# Shaping a nanobody against a PqqD family protein

Our target is a PqqD family protein from Clostridiaceae, and our binder is a 118-residue nanobody. Every structure and binding effect here comes from computation, not measurement.

Target sequence: MEVFSMVRNVYKRNILYRIRKLDNRNILFGPSHCLELNELALLIWNNLNGENNTEYLINLIQSQYEEIDKETIEKDILDFIEGLADKNIINACV

Starting binder: QVQLVEYGGGSVQAGGYLRLSCVASGSIPIILRSGWYRQAPGKERELVASINLFGLPNYADSVKGRFTISRDNAKNTVYLQMNSLKPEDTAVYYCAAEVKKRGTYTYWGQGTQVTVSS

Backbone model:
């Protein structure tokens, strides 16, 4: 039941968090957290714009890896998004 | 066909440090998760640390705060930085990579010995 809720959730980046590029590394900086994002995480970050639900983001990542089915990557994507939300790096839209 | 080779094992005194590396070679498919497992004599193999497709780590409680897993995708290499080593960390350390092609496969290295003396 909670899983269905999460895949339809829409999230938006907290404006206090920004990406900075340092020596081919993408670093997400903000008031309370500093995270390195790999290329796939950055792709998700760039699409956390208040318009895309979690299902859209899963499909977007899956499209980069046609050989991977959604079930295989879904948990990792949801864990990543939930981790950002738990830290207030992104916020759920109502 | 993926081949995983571990480097960096050895003997150290308690409180010391080691850095393990695991190099993947061959026809490298998409790696979904990489990890380090360890097995002490008479015990079952246990997860030490893993890193997923997005670079998120997961650690066994016994190593949190002391060990750090990282991945360098350009080099197809996964590292385990082991700090504040304890005698109970003594084990054979195995690299593992979970990959996706038509099915899900886990590839294992042959292991590298880590010995921590009092």
């Amino acid at each position: 039941m909670e899983v269905f809720s999460m895949v339809r959730n829409v999230y938006k980046r907290n404006i206090l968090y920004r990406i900075r590029k340092l020596d081919n590394r993408n670093i997400l900086f903000g008031p309370s957290h500093c995270l390195e994002l790999n290329e796939l995480a950055l792709l998700i970050w760039n699409n956390l714009n208040g318009e895309n639900n979690t299902e859209y983001l899963i499909n977007l990542i899956q499209s980069q890896y046609e050989e991977i089915d959604k079930e295989t990557i879904e948990k990792d994507i949801l864990d990543f998004i939930e981790g950002l939300a738990d830290k207030n790096i992104i916020n759920a839209c109502v | 066909q993926v081949q995983l080779v571990e480097y960096g094992g050895g003997s150290v005194q308690a409180g010391g440090y080691l850095r393990l590396s695991c190099v993947a070679s061959g026809s490298i498919p998409i790696i979904l998760r990489s990890g380090w497992y360890r097995q002490a004599p008479g015990k079952e193999r246990e997860l030490v640390a893993s890193i997923n497709l997005f670079g998120l780590p997961n650690y066994a409680d016994s190593v949190k705060g002391r060990f750090t897993i990282s991945r360098d995708n350009a080099k197809n290499t996964v590292y385990l930085q082991m700090n504040s080593l304890k005698p109970e960390d003594t084990a054979v350390y195995y690299c593992a990579a979970e990959v996706k092609k038509r099915g899900t496969y886990t590839y294992w290295g042959q292991g590298t010995q880590v010995t921590v003396s009092s």

Numbering runs sequentially along each chain rather than following an antibody scheme. The binder's CDR2 loop lies against the target's helices, with Phe54 among target Leu40, Ala41, Ile44, Ile61, Asp76, Ile77 and Phe80. CDR1 and CDR3 reach a neighbouring target loop at Tyr65 and Ile68. Each mutant is compared with the baseline, the best design so far.

## 1. Leucine 32 to isoleucine, glycine 55 to arginine

In CDR1, Leu32 rests against target Ile68; in CDR2, Gly55 grazes target Asn38. Is this mutant worth pursuing?

Result: No, it is predicted to bind far worse. It cannot be placed reliably on the target, so contacts offer no explanation.

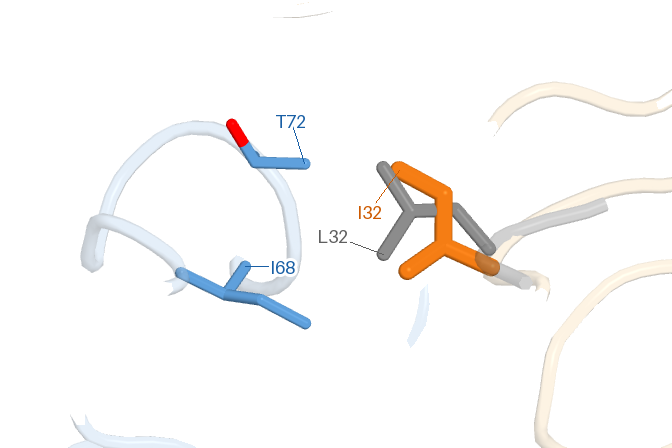
Leucine 32 to isoleucine near target Ile68 and Thr72, with the old side chain gray, the new orange and the target's residues blue. Throughout, dashed lines are the polar contacts of just the one model drawn; only those that persist from model to model count as bonds in the text.

## 2. Isoleucine 30 to lysine, tyrosine 105 to serine

CDR1's Ile30 leans on target Tyr65, while CDR3's Tyr105 has no lasting contact. Is this an upgrade?

Result: Yes, a predicted upgrade, and both changes enter the baseline. Lys30 forms a salt bridge with target Glu39 and a hydrogen bond to Tyr65; Ser105 stays unengaged. Complementary charge plausibly helps, though neither change is tested alone.

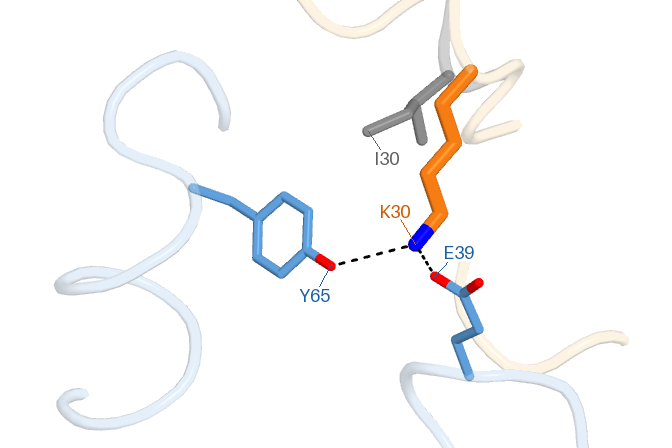
Isoleucine 30 to lysine, with target Glu39 and Tyr65.

## 3. Arginine 33 to glutamine, leucine 53 to serine

CDR1's Arg33 touches target Thr72 and pairs with Asp76. CDR2's Leu53 contacts target Leu40, Ile68, Ile73 and Asp76. What happens to affinity?

Result: Predicted affinity decreases. The binder shifts and Gln33 disengages. Ser53 keeps the backbone hydrogen bonds to target Asn38 and Asp76 and adds another to Asp76, which apparently cannot replace the lost charge pairing and hydrophobic contact.

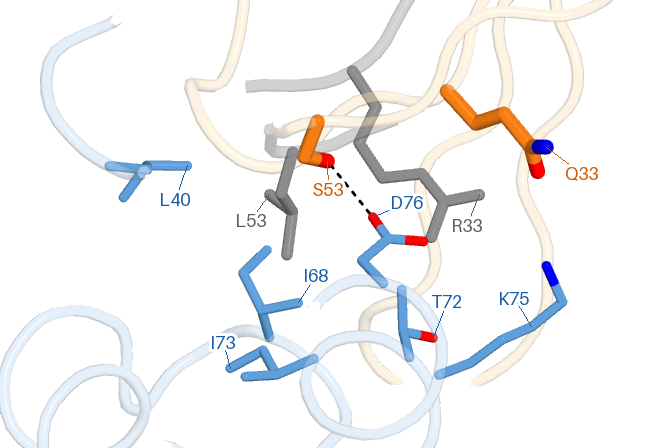
Leucine 53 to serine and arginine 33 to glutamine, near target Leu40, Ile68, Ile73 and Asp76.

## 4. Asparagine 52 to arginine, threonine 104 to tyrosine

CDR2's Asn52 sits against target Asp76, and CDR3's Thr104 brushes target Glu67 and Ile68. Would ordering this give us a better binder?

Result: No, a worse one is expected. Arg52 pairs with target Asp79, and Tyr104 hydrogen-bonds to Asp69 and Thr72. However, binder Lys30 loses its salt bridge, and Arg33 and Leu53 lose contacts, perhaps outweighing the gains.

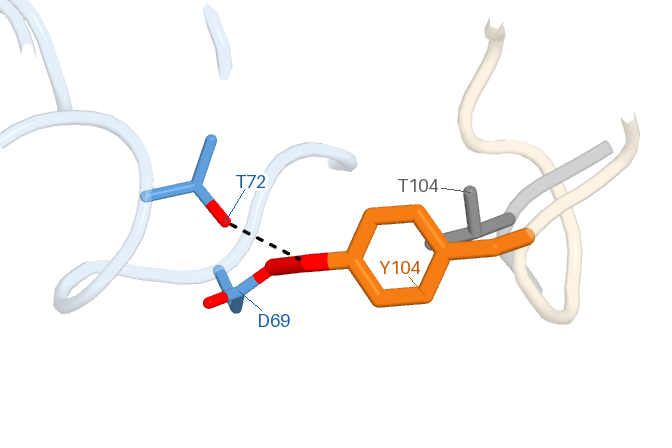
Threonine 104 to tyrosine, with target Asp69 and Thr72.

## 5. Glutamate 98 to arginine, threonine 104 to leucine

CDR3's Glu98 has no consistent partner, and Thr104 only skims the target loop. How would you characterise the effect?

Result: Neutral, with predicted binding about the same, so the baseline stays. Leu104 meets target Glu67 and Arg98 finds no partner. Both probably remain peripheral.

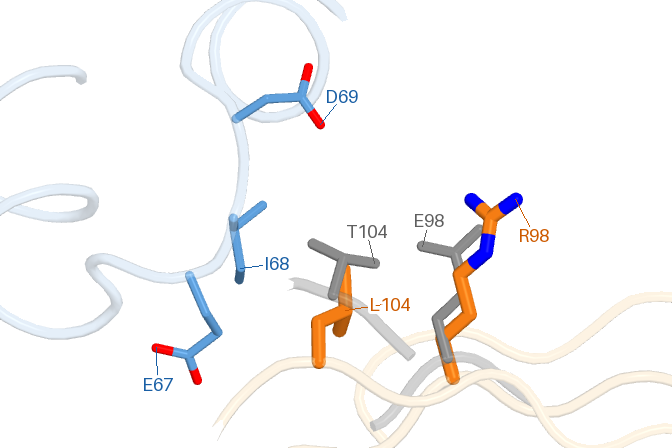
Threonine 104 to leucine and glutamate 98 to arginine, near target Glu67, Ile68 and Asp69.

## 6. Glutamate 98 to arginine, lysine 100 to tyrosine

Glu98 is unengaged, while CDR3's Lys100 now lies against target Tyr65. Does this pair strengthen binding?

Result: Yes, stronger binding is predicted, and both changes stay. Tyr100 settles on target Ile68 and binder Ile31 reaches target Leu40, although Lys30's salt bridge lapses. Arg98 again lacks a partner, so a ring covering a hydrophobic side chain is the likelier, unproven, explanation.

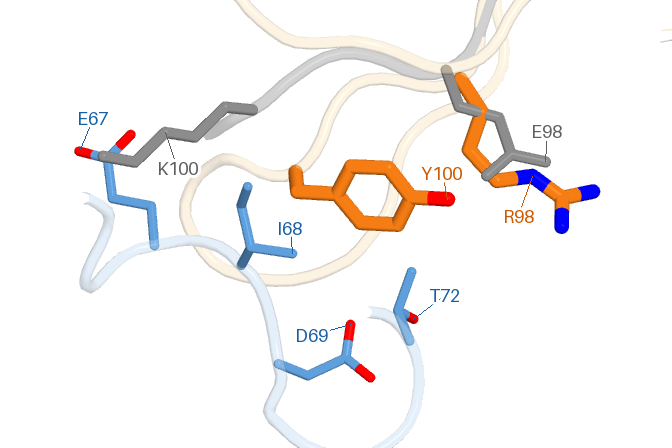
Lysine 100 to tyrosine and glutamate 98 to arginine, near target Glu67, Ile68, Asp69 and Thr72.

## 7. Leucine 56 to valine

CDR2's Leu56 rests on target Asp79. Is a shorter side chain worth pursuing?

Result: Yes, it is predicted to bind better and joins the baseline. Val56 touches both Asp79 and Phe80 of the target, suggesting that its compact shape fits this helix more snugly.

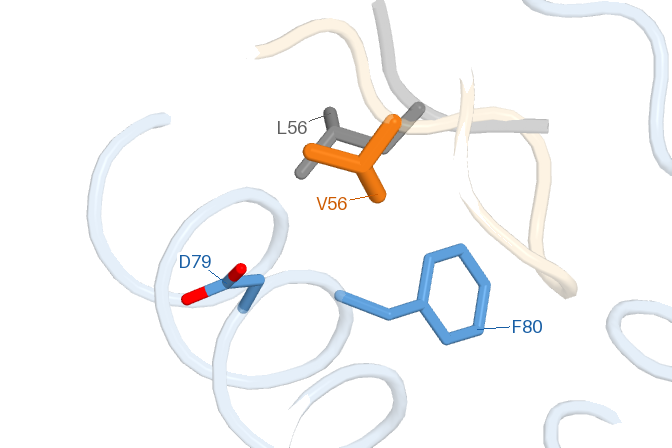
Leucine 56 to valine, with target Asp79 and Phe80.

## 8. Tyrosine 100 to methionine, glycine 103 to arginine

Tyr100 covers target Ile68, and CDR3's Gly103 just reaches target Glu67. Is this an upgrade?

Result: No, a predicted downgrade. Met100 touches target Ile68 and Thr72, while Arg103 holds nothing. The contacts do not explain the drop; losing the rigid ring or the flexible glycine could matter.

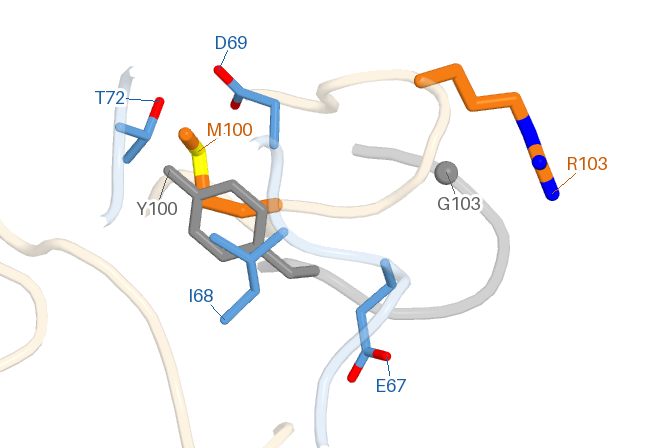
Tyrosine 100 to methionine and glycine 103 to arginine, near target Glu67, Ile68, Asp69 and Thr72.

## 9. Phenylalanine 54 to valine, arginine 102 to glycine

Phe54 nestles among target Leu40, Ile44, Ile61, Asp76, Ile77 and Phe80. CDR3's Arg102 grazes target Glu67. What happens to affinity?

Result: Predicted affinity falls sharply. The binder shifts, Val54 retains only target Asp76 and Phe80, and Gly102 is unengaged. Valine seems too small for this hydrophobic pocket, though losing the arginine may contribute.

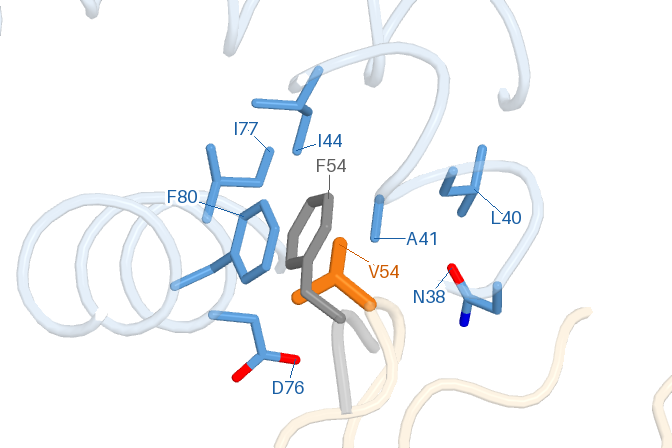
Phenylalanine 54 to valine, amid target Leu40, Ile44, Asp76, Ile77 and Phe80.

## 10. Asparagine 52 to arginine, asparagine 58 to tyrosine

Asn52 now hydrogen-bonds to the backbone of target Asp76, and CDR2's Asn58 brushes target Asp79. Would you order this expecting a better binder?

Result: No, the prediction is a far worse one. Arg52 trades that hydrogen bond for a salt bridge to Asp79, and Tyr58 finds no partner. Both Arg52 mutants fare poorly, hinting that this spot prefers a smaller residue.

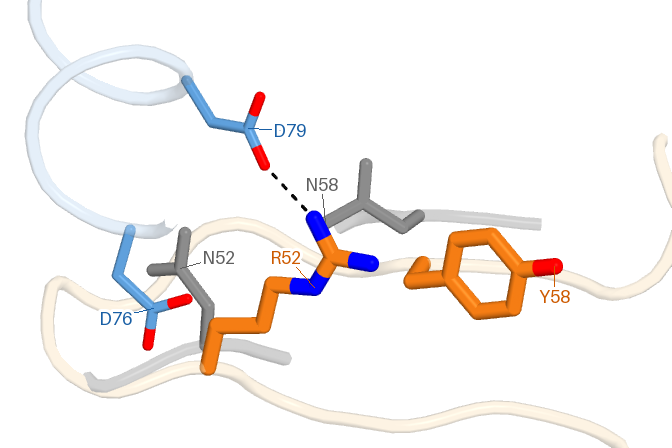
Asparagine 52 to arginine and asparagine 58 to tyrosine, with target Asp76 and Asp79.

## 11. Isoleucine 31 to leucine, glycine 103 to asparagine

CDR1's Ile31 touches target Leu40 and Tyr65, while Gly103 skims target Glu67. How would you characterise the effect?

Result: Unfavourable, as modelled binding suffers. Neither new residue keeps hold of the target. Leucine is about as hydrophobic as isoleucine, so shape may matter at position 31.

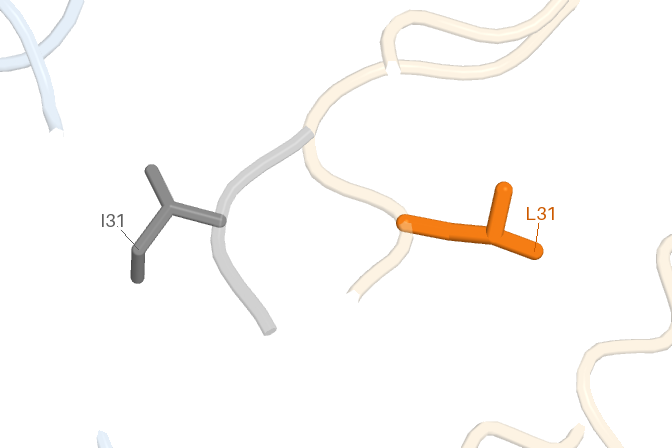
Isoleucine 31 to leucine, with no target residue near enough to draw.

## 12. Isoleucine 31 to phenylalanine, leucine 53 to isoleucine

Ile31 touches target Leu40 and Tyr65. Leu53 contacts target Leu40, Ile68 and Asp76, with backbone hydrogen bonds to Asn38 and Asp76. Does this pair strengthen binding?

Result: Yes, stronger binding is computed, and both changes are kept. Phe31 spreads across target Glu39, Leu40, Tyr65, Glu67 and Ile68, while Ile53 retains only Asn38 and Leu40. Binder Tyr100 gains a backbone hydrogen bond with target Asp69. The broad ring plausibly bridges helix and loop, though its effect is not isolated.

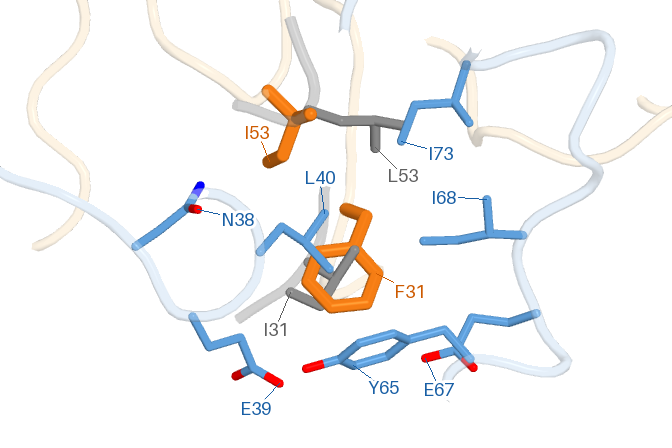
Isoleucine 31 to phenylalanine and leucine 53 to isoleucine, near target Asn38, Leu40, Tyr65 and Ile68.

## 13. Phenylalanine 31 to leucine, lysine 101 to serine

Phe31 spans the patch around target Leu40 and Tyr65. CDR3's Lys101 lies along target Glu67, pairs with Asp69 and hydrogen-bonds to Glu66's backbone. Is this worth pursuing?

Result: No, it is predicted to bind much worse. Both new residues disengage and the binder shifts, probably because hydrophobic contact and charge pairing vanish together.

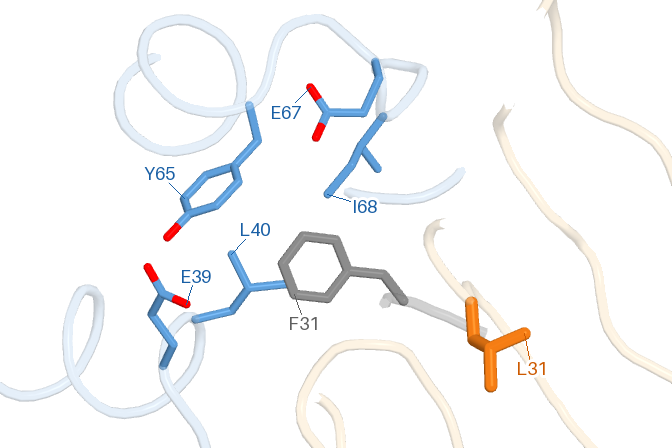
Phenylalanine 31 to leucine, with target Glu39, Leu40, Tyr65, Glu67 and Ile68.

## 14. Lysine 30 to isoleucine, threonine 104 to proline

Lys30 again pairs with target Glu39, and Thr104 has no lasting contact. Is this an upgrade?

Result: No, a large predicted downgrade. Ile30 returns to target Tyr65 and Pro104 grazes Thr72. The binder shifts, and Phe31 loses target Glu39, Leu40 and Tyr65. The missing salt bridge or proline's backbone constraint could be responsible.

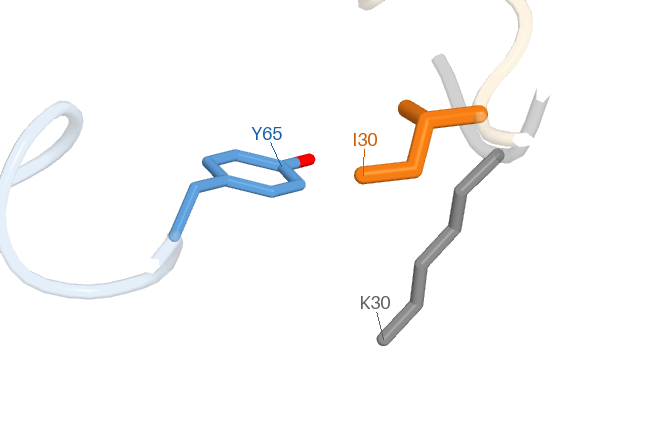
Lysine 30 to isoleucine, with target Tyr65.

## 15. Lysine 101 to tyrosine

Lys101 engages target Glu66, Glu67 and Asp69. What does this single change do to affinity?

Result: Predicted affinity drops steeply. Tyr101 only brushes Glu67, with the salt bridge and hydrogen bond gone. This acidic loop appears to need a long, positively charged partner.

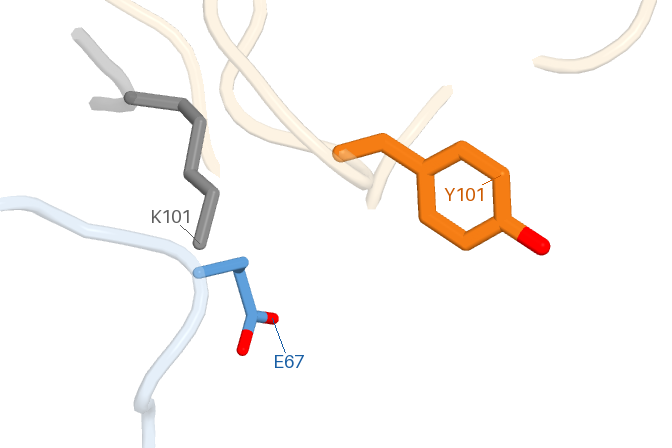
Lysine 101 to tyrosine, with target Glu67.

## 16. Lysine 30 to glutamine, tyrosine 100 to histidine

Lys30 pairs with target Glu39. Tyr100 now contacts target Ile68 and Ile73 and hydrogen-bonds with Asp69, Thr72 and Asp76. Would ordering this give us a better binder?

Result: No, a far worse one is expected. The binder shifts, Gln30 merely grazes Glu39, and His100 disengages. Glutamine lacks the charge, and histidine's smaller ring probably lacks tyrosine's reach.

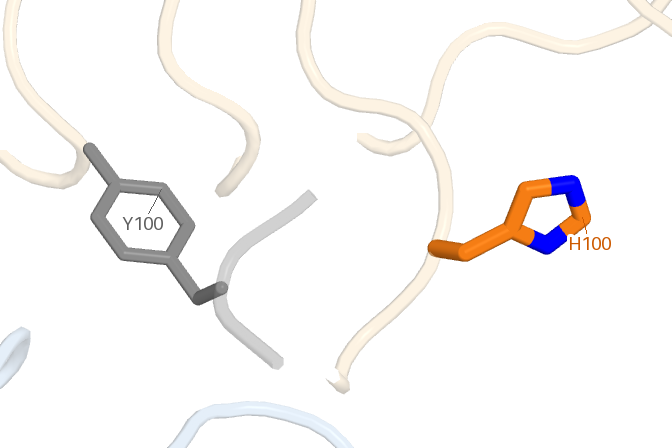
Tyrosine 100 to histidine, with no target residue near enough to draw.

## What this target wants

The best design is mutant 12, carrying Lys30, Phe31, Ile53, Val56, Arg98, Tyr100 and Ser105. It is predicted to bind far better than the start, with a confidently modelled interface.

Final binder: QVQLVEYGGGSVQAGGYLRLSCVASGSIPKFLRSGWYRQAPGKERELVASINIFGVPNYADSVKGRFTISRDNAKNTVYLQMNSLKPEDTAVYYCAARVYKRGTSTYWGQGTQVTVSS

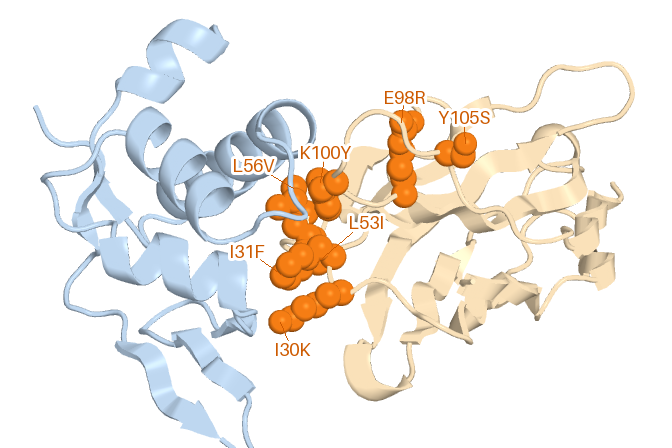
The final complex, target pale blue and binder pale orange, with side chains that differ from the start as orange spheres.

The predictions favor aromatic residues at the binder's core: Phe54 in the pocket lined by target Leu40, Ile44, Ile77 and Phe80, Phe31 against Leu40 and Tyr65, and Tyr100 between Ile68 and Asp76. Beside them, compact hydrophobic Ile53 and Val56 meet target Leu40 and Phe80.

They also favor positive charges facing the acidic rim: binder Lys30 to target Glu39, Arg33 to Asp76, Lys101 to Asp69, and Arg102 to Asp69 and Glu71.

They disfavor shrinking the aromatics, removing those charges, leucine at 31 and arginine at 52, although most of this evidence comes from paired changes. A new salt bridge alone does not guarantee better predicted binding.